# A nanobody against the PTS transporter subunit EIIB

## The starting design

The target was the PTS transporter subunit EIIB from Glaesserella parasuis, possibly a single domain of the protein, and the binder was a 123-residue nanobody.

Target sequence: MAPKIITALGGAENIEYLDFCLTRLRVQLKSKDKIDRKGLKAFGAAEVVQIVENNVHVIFGTKSESYANAINAILKKYLECLN

Starting nanobody: QVQLVESGGGLAKPGGSLRLSCVATGTEHKILIMGWYRQAPGKDRELVAEITSRGSTNYADSVKGRFTISRDDAKNAVYLQMSDLKSEDTAVYYCNIMTYESSGNYFRKLYYWGQGTRVTVSS

The two are predicted to dock like this:
């Protein structure tokens, strides 16, 4: 699931910041125009909420913490091997 | 506390060479991208060259074939070998790095800039 969520957020290159709070992922992106909102909903997001500028919250409910953990692990591996 | 210290700037004649160095200290994680930008008076800052942790490079068209970027991860250093210098290369050169901070379910990219080193190319 985490690789699909990263792709729907525009890829690892597009993610500047990610954590979770309660029932949501909180994400800062380089460009919000690269978001696949339909994909995120198909992957279980109840909603994708646009905050100011390029900040979005993705409402995954109780899976948000586990998704944030998995996404962070993939981001570190991808970025440390960036070619 | 992250610090970037550039050195190696100065005066050169057209056709000459300079080697810029930048050493980063205080980073907690691997430096993902290291690079050089420059800013001439009255112009916007522009990318000159960048290099990833695996050695992939990207150069501005105006410096291809004349400048070579390299890095030394043991020293957290990045270098710019400038050859065949032209008056158009006159600028303040800034070191830039991208790293990150992370724990468990938290991730953030971090960008740091040096204070700059001046390169002047004149006859």
């Amino acid at each position: 699931m985490a690789p699909k969520i990263i792709t729907a957020l525009g890829g690892a290159e597009n993610i500047e910041y990610l954590d979770f709070c309660l029932t949501r992922l909180r994400v800062q992106l380089k460009s919000k125009d690269k978001i696949d909102r339909k994909g995120l909903k198909a992957f279980g997001a109840a909603e994708v909420v646009q905050i100011v500028e390029n900040n979005v919250h993705v409402i995954f409910g109780t899976k948000s913490e586990s998704y944030a953990n998995a996404i962070n692990a993939i981001l570190k591996k991808y970025l440390e091997c960036l070619n | 506390q992250v610090q970037l210290v550039e050195s190696g700037g100065g005066l050169a004649k057209p056709g000459g060479s300079l080697r810029l160095s930048c050493v980063a200290t205080g980073t907690e994680h691997k430096i993902l991208i290291m690079g050089w930008y420059r800013q001439a008076p009255g112009k916007d800052r522009e990318l000159v060259a960048e290099i990833t942790s695996r050695g992939s490079t990207n150069y501005a068209d105006s410096v291809k074939g004349r400048f070579t970027i390299s890095r030394d991860d043991a020293k957290n250093a990045v270098y710019l070998q400038m050859s065949d210098l032209k008056s158009e290369d006159t600028a303040v050169y800034y070191c830039n790095i991208m790293t990150y901070e992370s724990s468990g379910n938290y991730f953030r990219k971090l960008y740091y800039w040096g204070q700059g080193t001046r390169v002047t190319v004149s006859s």

Residues are numbered sequentially along each chain, without an antibody numbering scheme. Every structure and outcome here is a model's prediction, and none was measured at the bench.

The nanobody's CDR3 lay between a strand and a helix of the target. Its Tyr106 to Tyr111 segment followed target residues Glu16 to Asp19, while its Tyr100 to Asn105 segment faced the helical stretch from target Ala68 to Glu80. CDR1 rested against target Leu79, Glu80 and Leu82, and CDR2 met the end of the target chain, Cys81 to Asn83.

Each step made replacements in the template, meaning the best design so far, and was compared with it. All replacements were in the nanobody.

## The CDR3 face

Step 1 made Ser56→Asn + Tyr100→Lys + Tyr111→Phe, and the variant ranked far lower. The model could not place it reliably. In the template, Ser56 had touched target Asn83, Tyr100 had packed against target Lys76 and hydrogen-bonded to target Glu80, and Tyr111 had hydrogen-bonded to target Glu16. Removing both tyrosine hydroxyls may have mattered, but the three replacements could not be judged separately.

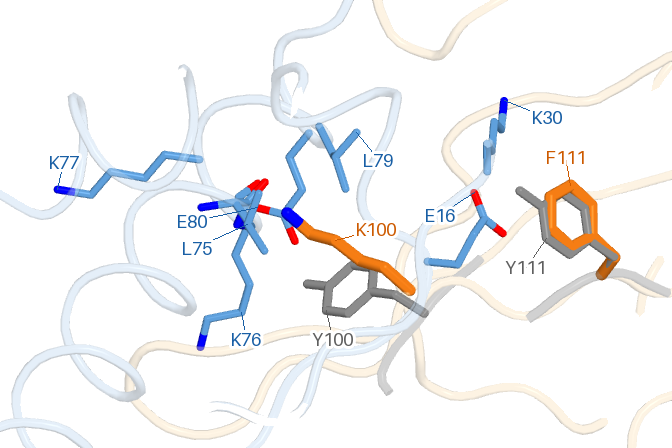
Tyr100→Lys + Tyr111→Phe overlaid on the template's pose, with old side chains gray, new ones orange and target residues, including Glu16, Lys76 and Glu80, blue. Here and below, any dashes link polar atoms that lie close in one sampled model; the text goes by what most predictions agree on, which may be fewer bonds.

With Asn105→Gly + Phe107→Leu in step 2, the modelled interaction got stronger. Asn105 had packed against target Phe20, Ala68 and Asn69, whereas glycine made a backbone hydrogen bond to that asparagine, perhaps because the loop could approach more closely without a side chain. Leu107 kept the backbone pairing with target Leu18 and the packing on target Leu75 and Leu79, and also touched target Asn72. Both replacements entered the template.

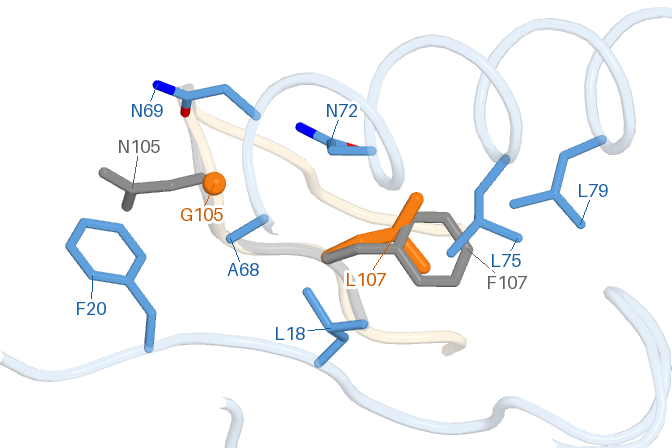
Asn105→Gly + Phe107→Leu beside target Leu18, Asn69, Leu75 and Leu79.

Step 3, Gly105→Leu + Tyr111→Leu, came out far behind in the prediction. No dependable pose emerged. Leucine put bulk where the glycine backbone had bonded to target Asn69, and at 111 it offered neither a ring nor a hydroxyl to target Glu16. Either could have been responsible.

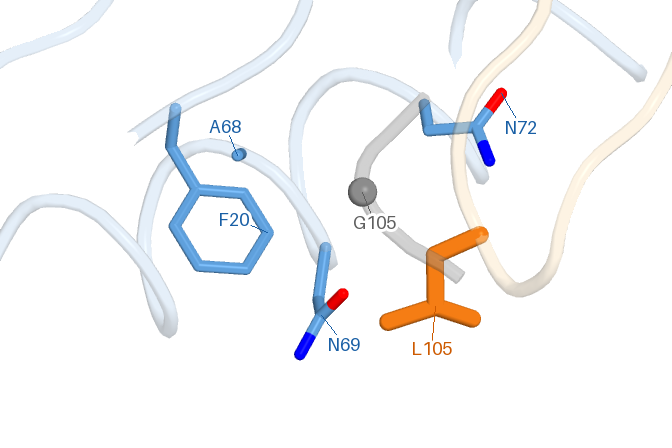
Gly105→Leu overlaid on the template's pose, near target Phe20, Ala68, Asn69 and Asn72.

Ser102→Asp + Tyr106→Leu + Tyr111→Phe, in step 4, left predicted affinity about level. Asp102 exchanged serine's hydrogen bond to target Asn72 for a salt bridge with target Lys76. Leu106 stayed against target Asp19 but lost target Tyr17 and Asn72, and Phe111 packed on target Glu16 without a hydrogen bond. Gains and losses may have cancelled, so the hydroxyl at 111 was dispensable in this combination at least. The template was unchanged.

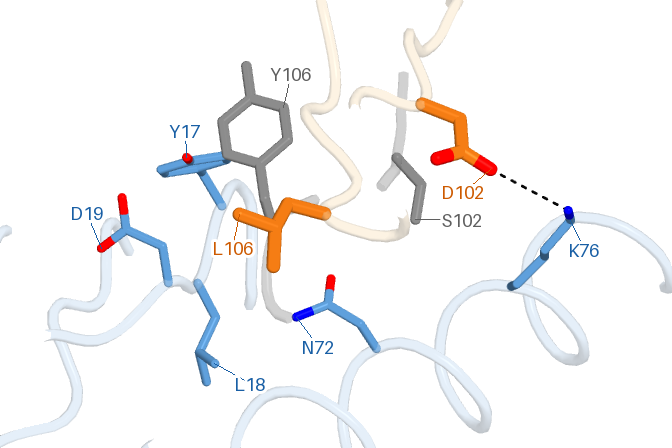
Ser102→Asp + Tyr106→Leu with target Tyr17, Asp19, Asn72 and Lys76.

After Tyr100→Lys + Tyr111→Lys in step 5, the nanobody was much less likely to bind, by the model. Its position on the target became uncertain. The tyrosines had bonded to target Glu80 and Glu16, so lysines might have seemed natural partners. A flexible charged chain is a poor substitute for a ring's packing surface, however, and Lys100 may also have been repelled by target Lys76.

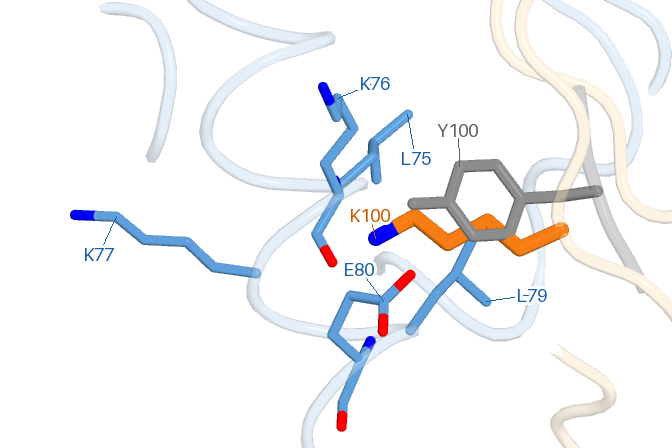
Tyr100→Lys overlaid on the template's pose, among target Lys76, Leu79 and Glu80.

Step 6 tried Tyr100→Ile + Leu107→Phe and ranked about the same. Ile100 packed on target Lys76, giving up tyrosine's contacts with target Leu79 and Glu80. Phe107 kept the pairing with target Leu18 and both helix leucines, and reached target Ile15 and Glu16. Position 100 could therefore do without its hydrogen bond here, though the larger ring at 107 may have compensated. Neither replacement was kept.

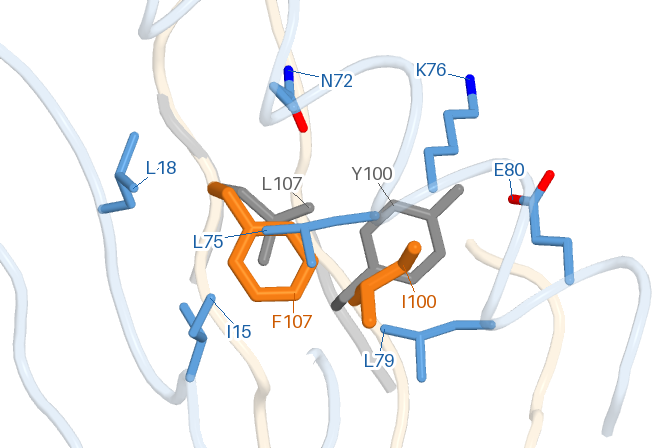
Tyr100→Ile + Leu107→Phe with target Ile15, Leu18, Leu75, Lys76, Leu79 and Glu80.

## The target's chain end and the CDR3 flanks

Step 7 made the single replacement Ser56→Gly, which came out ahead in the prediction. Serine in this CDR2 position had packed against target Asn83, and glycine only grazed it. In CDR3, Gly105 gained a hydrogen bond to target Asn72 while Ser102, Gly104 and Tyr106 lost theirs. These contacts did not explain the gain, although glycine may have eased the CDR2 turn. Gly56 was carried forward.

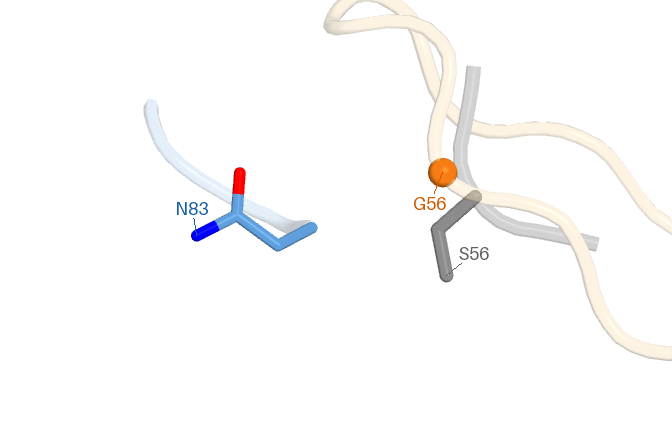
Ser56→Gly next to target Asn83.

Predicted affinity was much lower for step 8, Leu32→Arg + Tyr106→Ile + Tyr111→Phe. The model settled on no clear arrangement. Leu32 in CDR1 had rested on target Leu79, a nonpolar partner ill suited to arginine, and Tyr106 had covered target Tyr17 and Asp19. Since step 4 had tolerated Phe111 and an aliphatic residue at 106, Arg32 was a plausible but unproven cause.

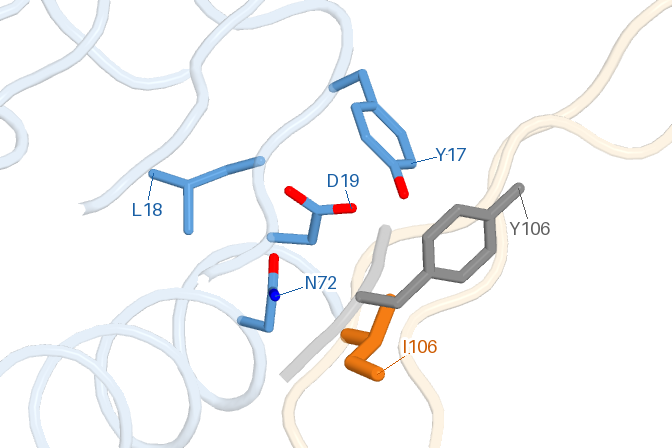
Tyr106→Ile beside target Tyr17, Leu18, Asp19 and Asn72.

In step 9, Ser53→Thr + Lys109→Ser made the modelled interaction far weaker. No reliable pose remained. Ser53 had hardly reached target Glu80, but Lys109 had hydrogen-bonded to the backbone of target Ala12, Glu13 and Ile15, and had both a salt bridge and backbone pairing with target Glu16. An ammonium group suits such a cluster of oxygens, and serine is short and uncharged, so losing the lysine was the likelier cause.

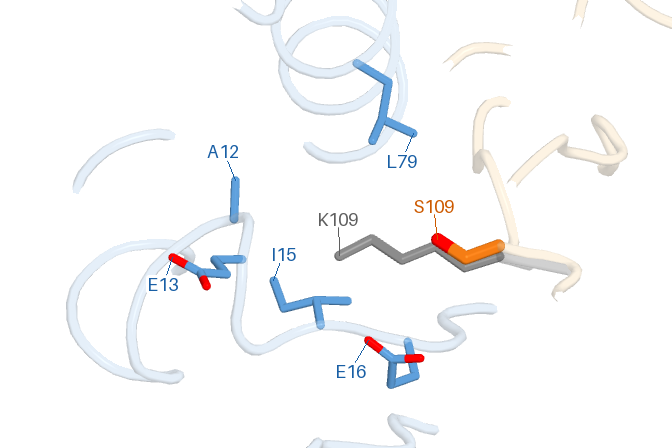
Lys109→Ser overlaid on the template's pose, by target Ala12, Glu13, Ile15 and Glu16.

Step 10 combined Leu32→Ala + Glu101→Lys + Leu107→Phe and ranked higher. Ala32 still touched target Leu79, Phe107 held target Leu18, Leu75 and Leu79 as leucine had, and neither residue at 101 made a lasting contact. In CDR2, Ser53 gained hydrogen bonds to the backbone of target Leu79 and Leu82, and the Arg54 backbone paired with the latter. The smaller residue at 32 may have let CDR2 settle closer, but no replacement was isolated. All three joined the template.

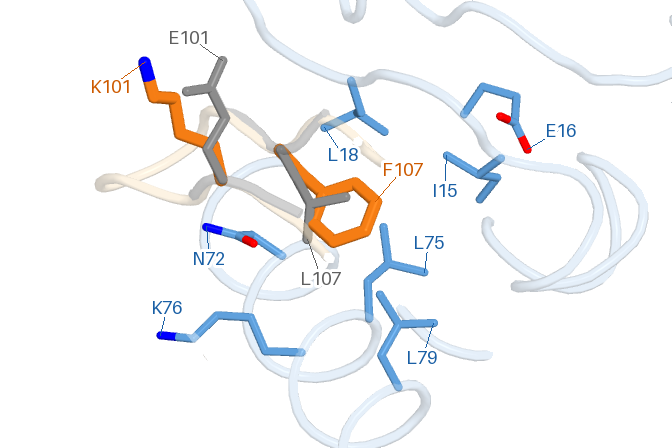
Glu101→Lys + Leu107→Phe with target Leu18, Leu75, Lys76 and Leu79.

Ser53→Arg + Tyr100→Gln + Tyr111→His put step 11 well behind in the prediction. Ser53 had bonded to the backbone of target Leu79, Glu80 and Leu82, whereas Arg53 bonded only to the last and leaned on target Asn83. Gln100 lost target Lys76 and Glu80, and His111 kept the hydrogen bond to target Glu16 without the packing. Thr52 and Ala32 also lost contacts, suggesting a general loosening that a few gains along CDR3 did not offset.

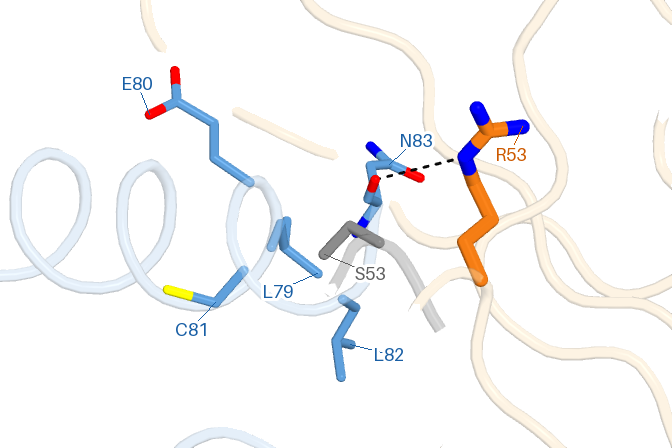
Ser53→Arg beside the target's Leu79 to Asn83 segment.

## CDR2 and the CDR3 tip

Step 12 changed only Thr52→Asn, and predicted affinity was lower. Threonine had packed on target Leu82 and Asn83 and hydrogen-bonded to the leucine's backbone. Asparagine retained just the leucine packing, and the nanobody's Ser53 and Arg54 lost their bonds to that backbone too. A small polar amide apparently supported this part of CDR2 less well, and it was dropped.

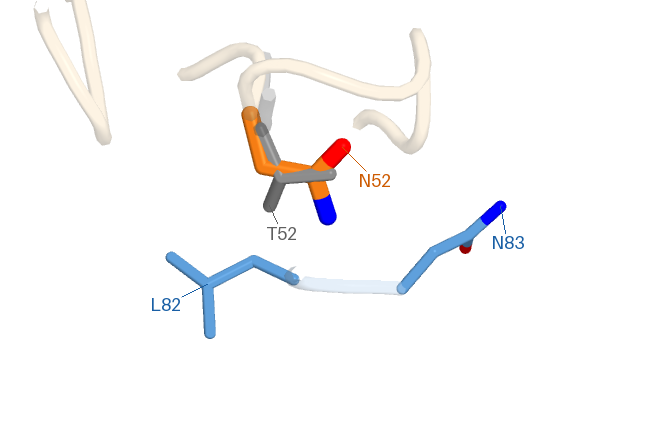
Thr52→Asn with target Leu82 and Asn83.

Ser103→Arg, in step 13, left the ranking essentially where it was. Both side chains merely brushed target Asn72, so the added length and charge at the CDR3 tip seemed to find no partner. The template kept its serine.

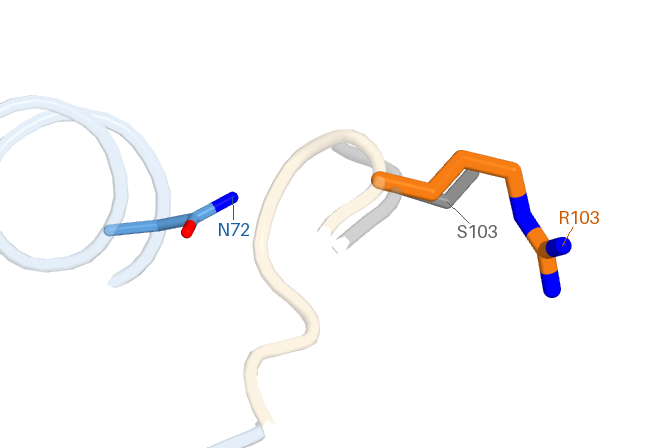
Ser103→Arg near target Asn72.

With Thr52→Tyr + Ser53→Ile in step 14, the nanobody was more likely to bind, by the model. Both positions gave up hydrogen bonds to the target backbone. Tyr52 packed against target Leu82 and Asn83, Ile53 against target Glu80, Cys81 and Leu82, and the Gly56 backbone gained a bond to target Asn83. Larger, less polar side chains probably covered the chain end better. Unlike Asn52, this pair supplied packing in place of the lost bonds, and both were adopted.

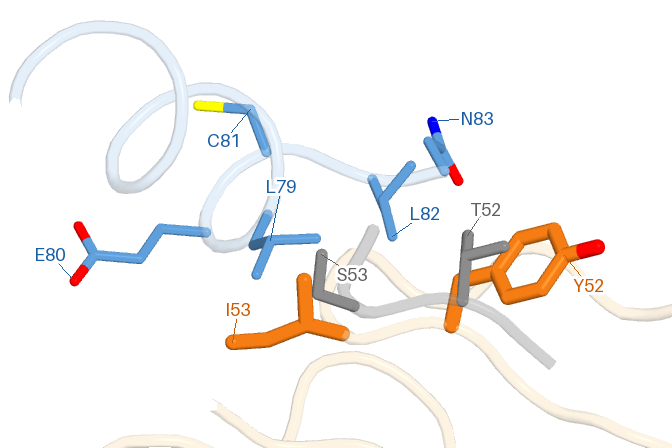
Thr52→Tyr + Ser53→Ile against the target's Leu79 to Asn83 segment.

The modelled interaction got much weaker in step 15, with Gly56→Trp + Gly104→Tyr. The glycine backbones had bonded to target Asn83 and Asn72 respectively, but neither aromatic residue found a stable contact. Ala32 and Ile33 also came off target Leu79 and Leu82, and Tyr106 lost its bond to target Asn72. One or both turns probably could not accommodate a large ring.

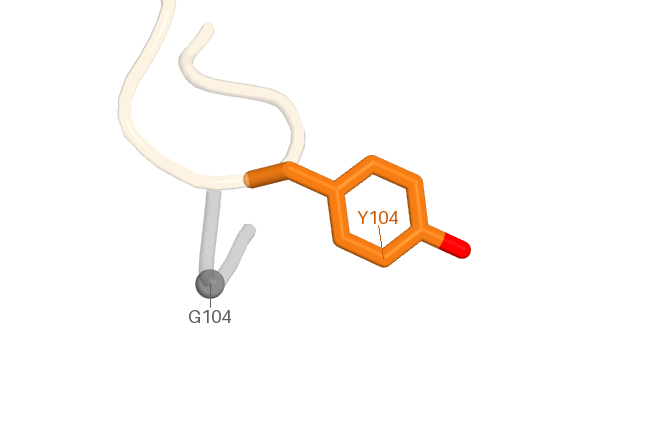
Gly104→Tyr with the earlier nanobody overlaid on the new pose, where no target residue is near enough to be drawn.

Step 16, Gly56→Ser + Tyr106→Thr, finished roughly even in the prediction. Ser56 bonded to and packed on target Asn83. Thr106 preserved the contact with target Tyr17 and the backbone bond to target Asn72, and added target Asp19. A ring thus seemed unnecessary at 106, and glycine's earlier advantage at 56 may have depended on its surroundings. The template stayed as it was.

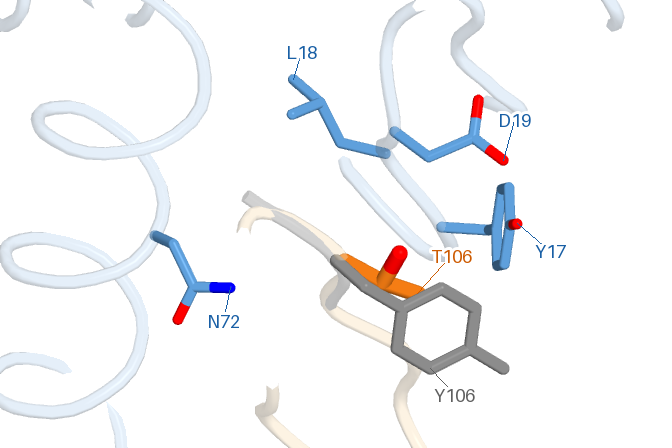
Tyr106→Thr with target Tyr17, Leu18, Asp19 and Asn72.

Gly56→Lys + Phe107→Arg + Tyr111→Phe ranked far lower in step 17. The model gave no trustworthy placement. Arginine brought a charge to where Phe107 had lain on target Leu75 and Leu79, a likely penalty. Lysine also added bulk near target Asn83, and Phe111 could not hydrogen-bond to target Glu16, so the cause remained uncertain.

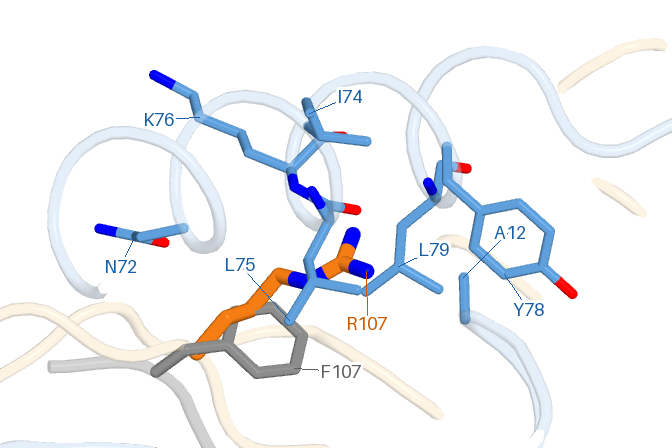
Phe107→Arg overlaid on the template's pose, near target Leu75, Tyr78 and Leu79.

## The whole interface

The best design overall came from step 14. It ranked far higher than the start and had a confidently predicted interface. It carried Leu32→Ala + Thr52→Tyr + Ser53→Ile + Ser56→Gly + Glu101→Lys + Asn105→Gly, with position 107 back at phenylalanine.

Final nanobody: QVQLVESGGGLAKPGGSLRLSCVATGTEHKIAIMGWYRQAPGKDRELVAEIYIRGGTNYADSVKGRFTISRDDAKNAVYLQMSDLKSEDTAVYYCNIMTYKSSGGYFRKLYYWGQGTRVTVSS

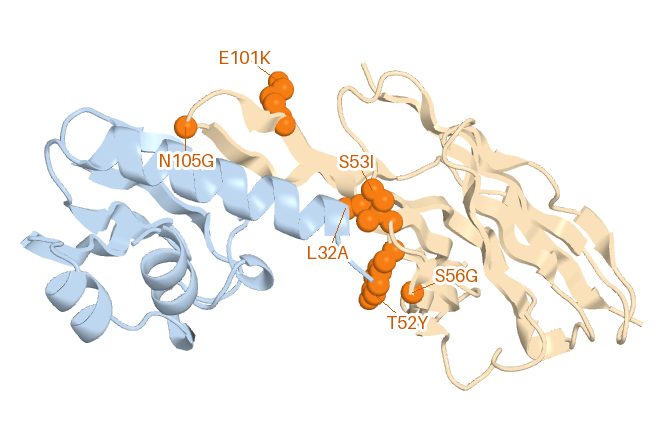
The final complex, with the target pale blue, the nanobody pale orange and side chains that differ from the start as orange spheres.

## What the target wants

Along the target's strand, the predictions favored a CDR3 that paired its backbone with target Glu16 and Leu18. They favored lysine at nanobody position 109, facing target Glu16 and the nearby backbone oxygens, and phenylalanine or leucine at 107, against target Leu75 and Leu79. Tyrosines at 100 and 111 were the safest choices beside target Glu80 and Glu16, although isoleucine and phenylalanine, respectively, were each tolerated in one combination.

At the target's chain end, the model preferred Tyr52 and Ile53 together around target Leu82, with a small residue at nanobody position 56 and alanine or leucine at 32. It also favored glycines at 104 and 105, whose backbones met target Asn72 and Asn69. Nanobody positions 102, 103 and 106 allowed some variation.

The predictions argued against asparagine at 52, shortening Lys109, bulk at 56, 104 or 105, and positive charge at 32, 53, 100, 107 or 111. Only the first was tested alone, so the rest are inferences from combined replacements.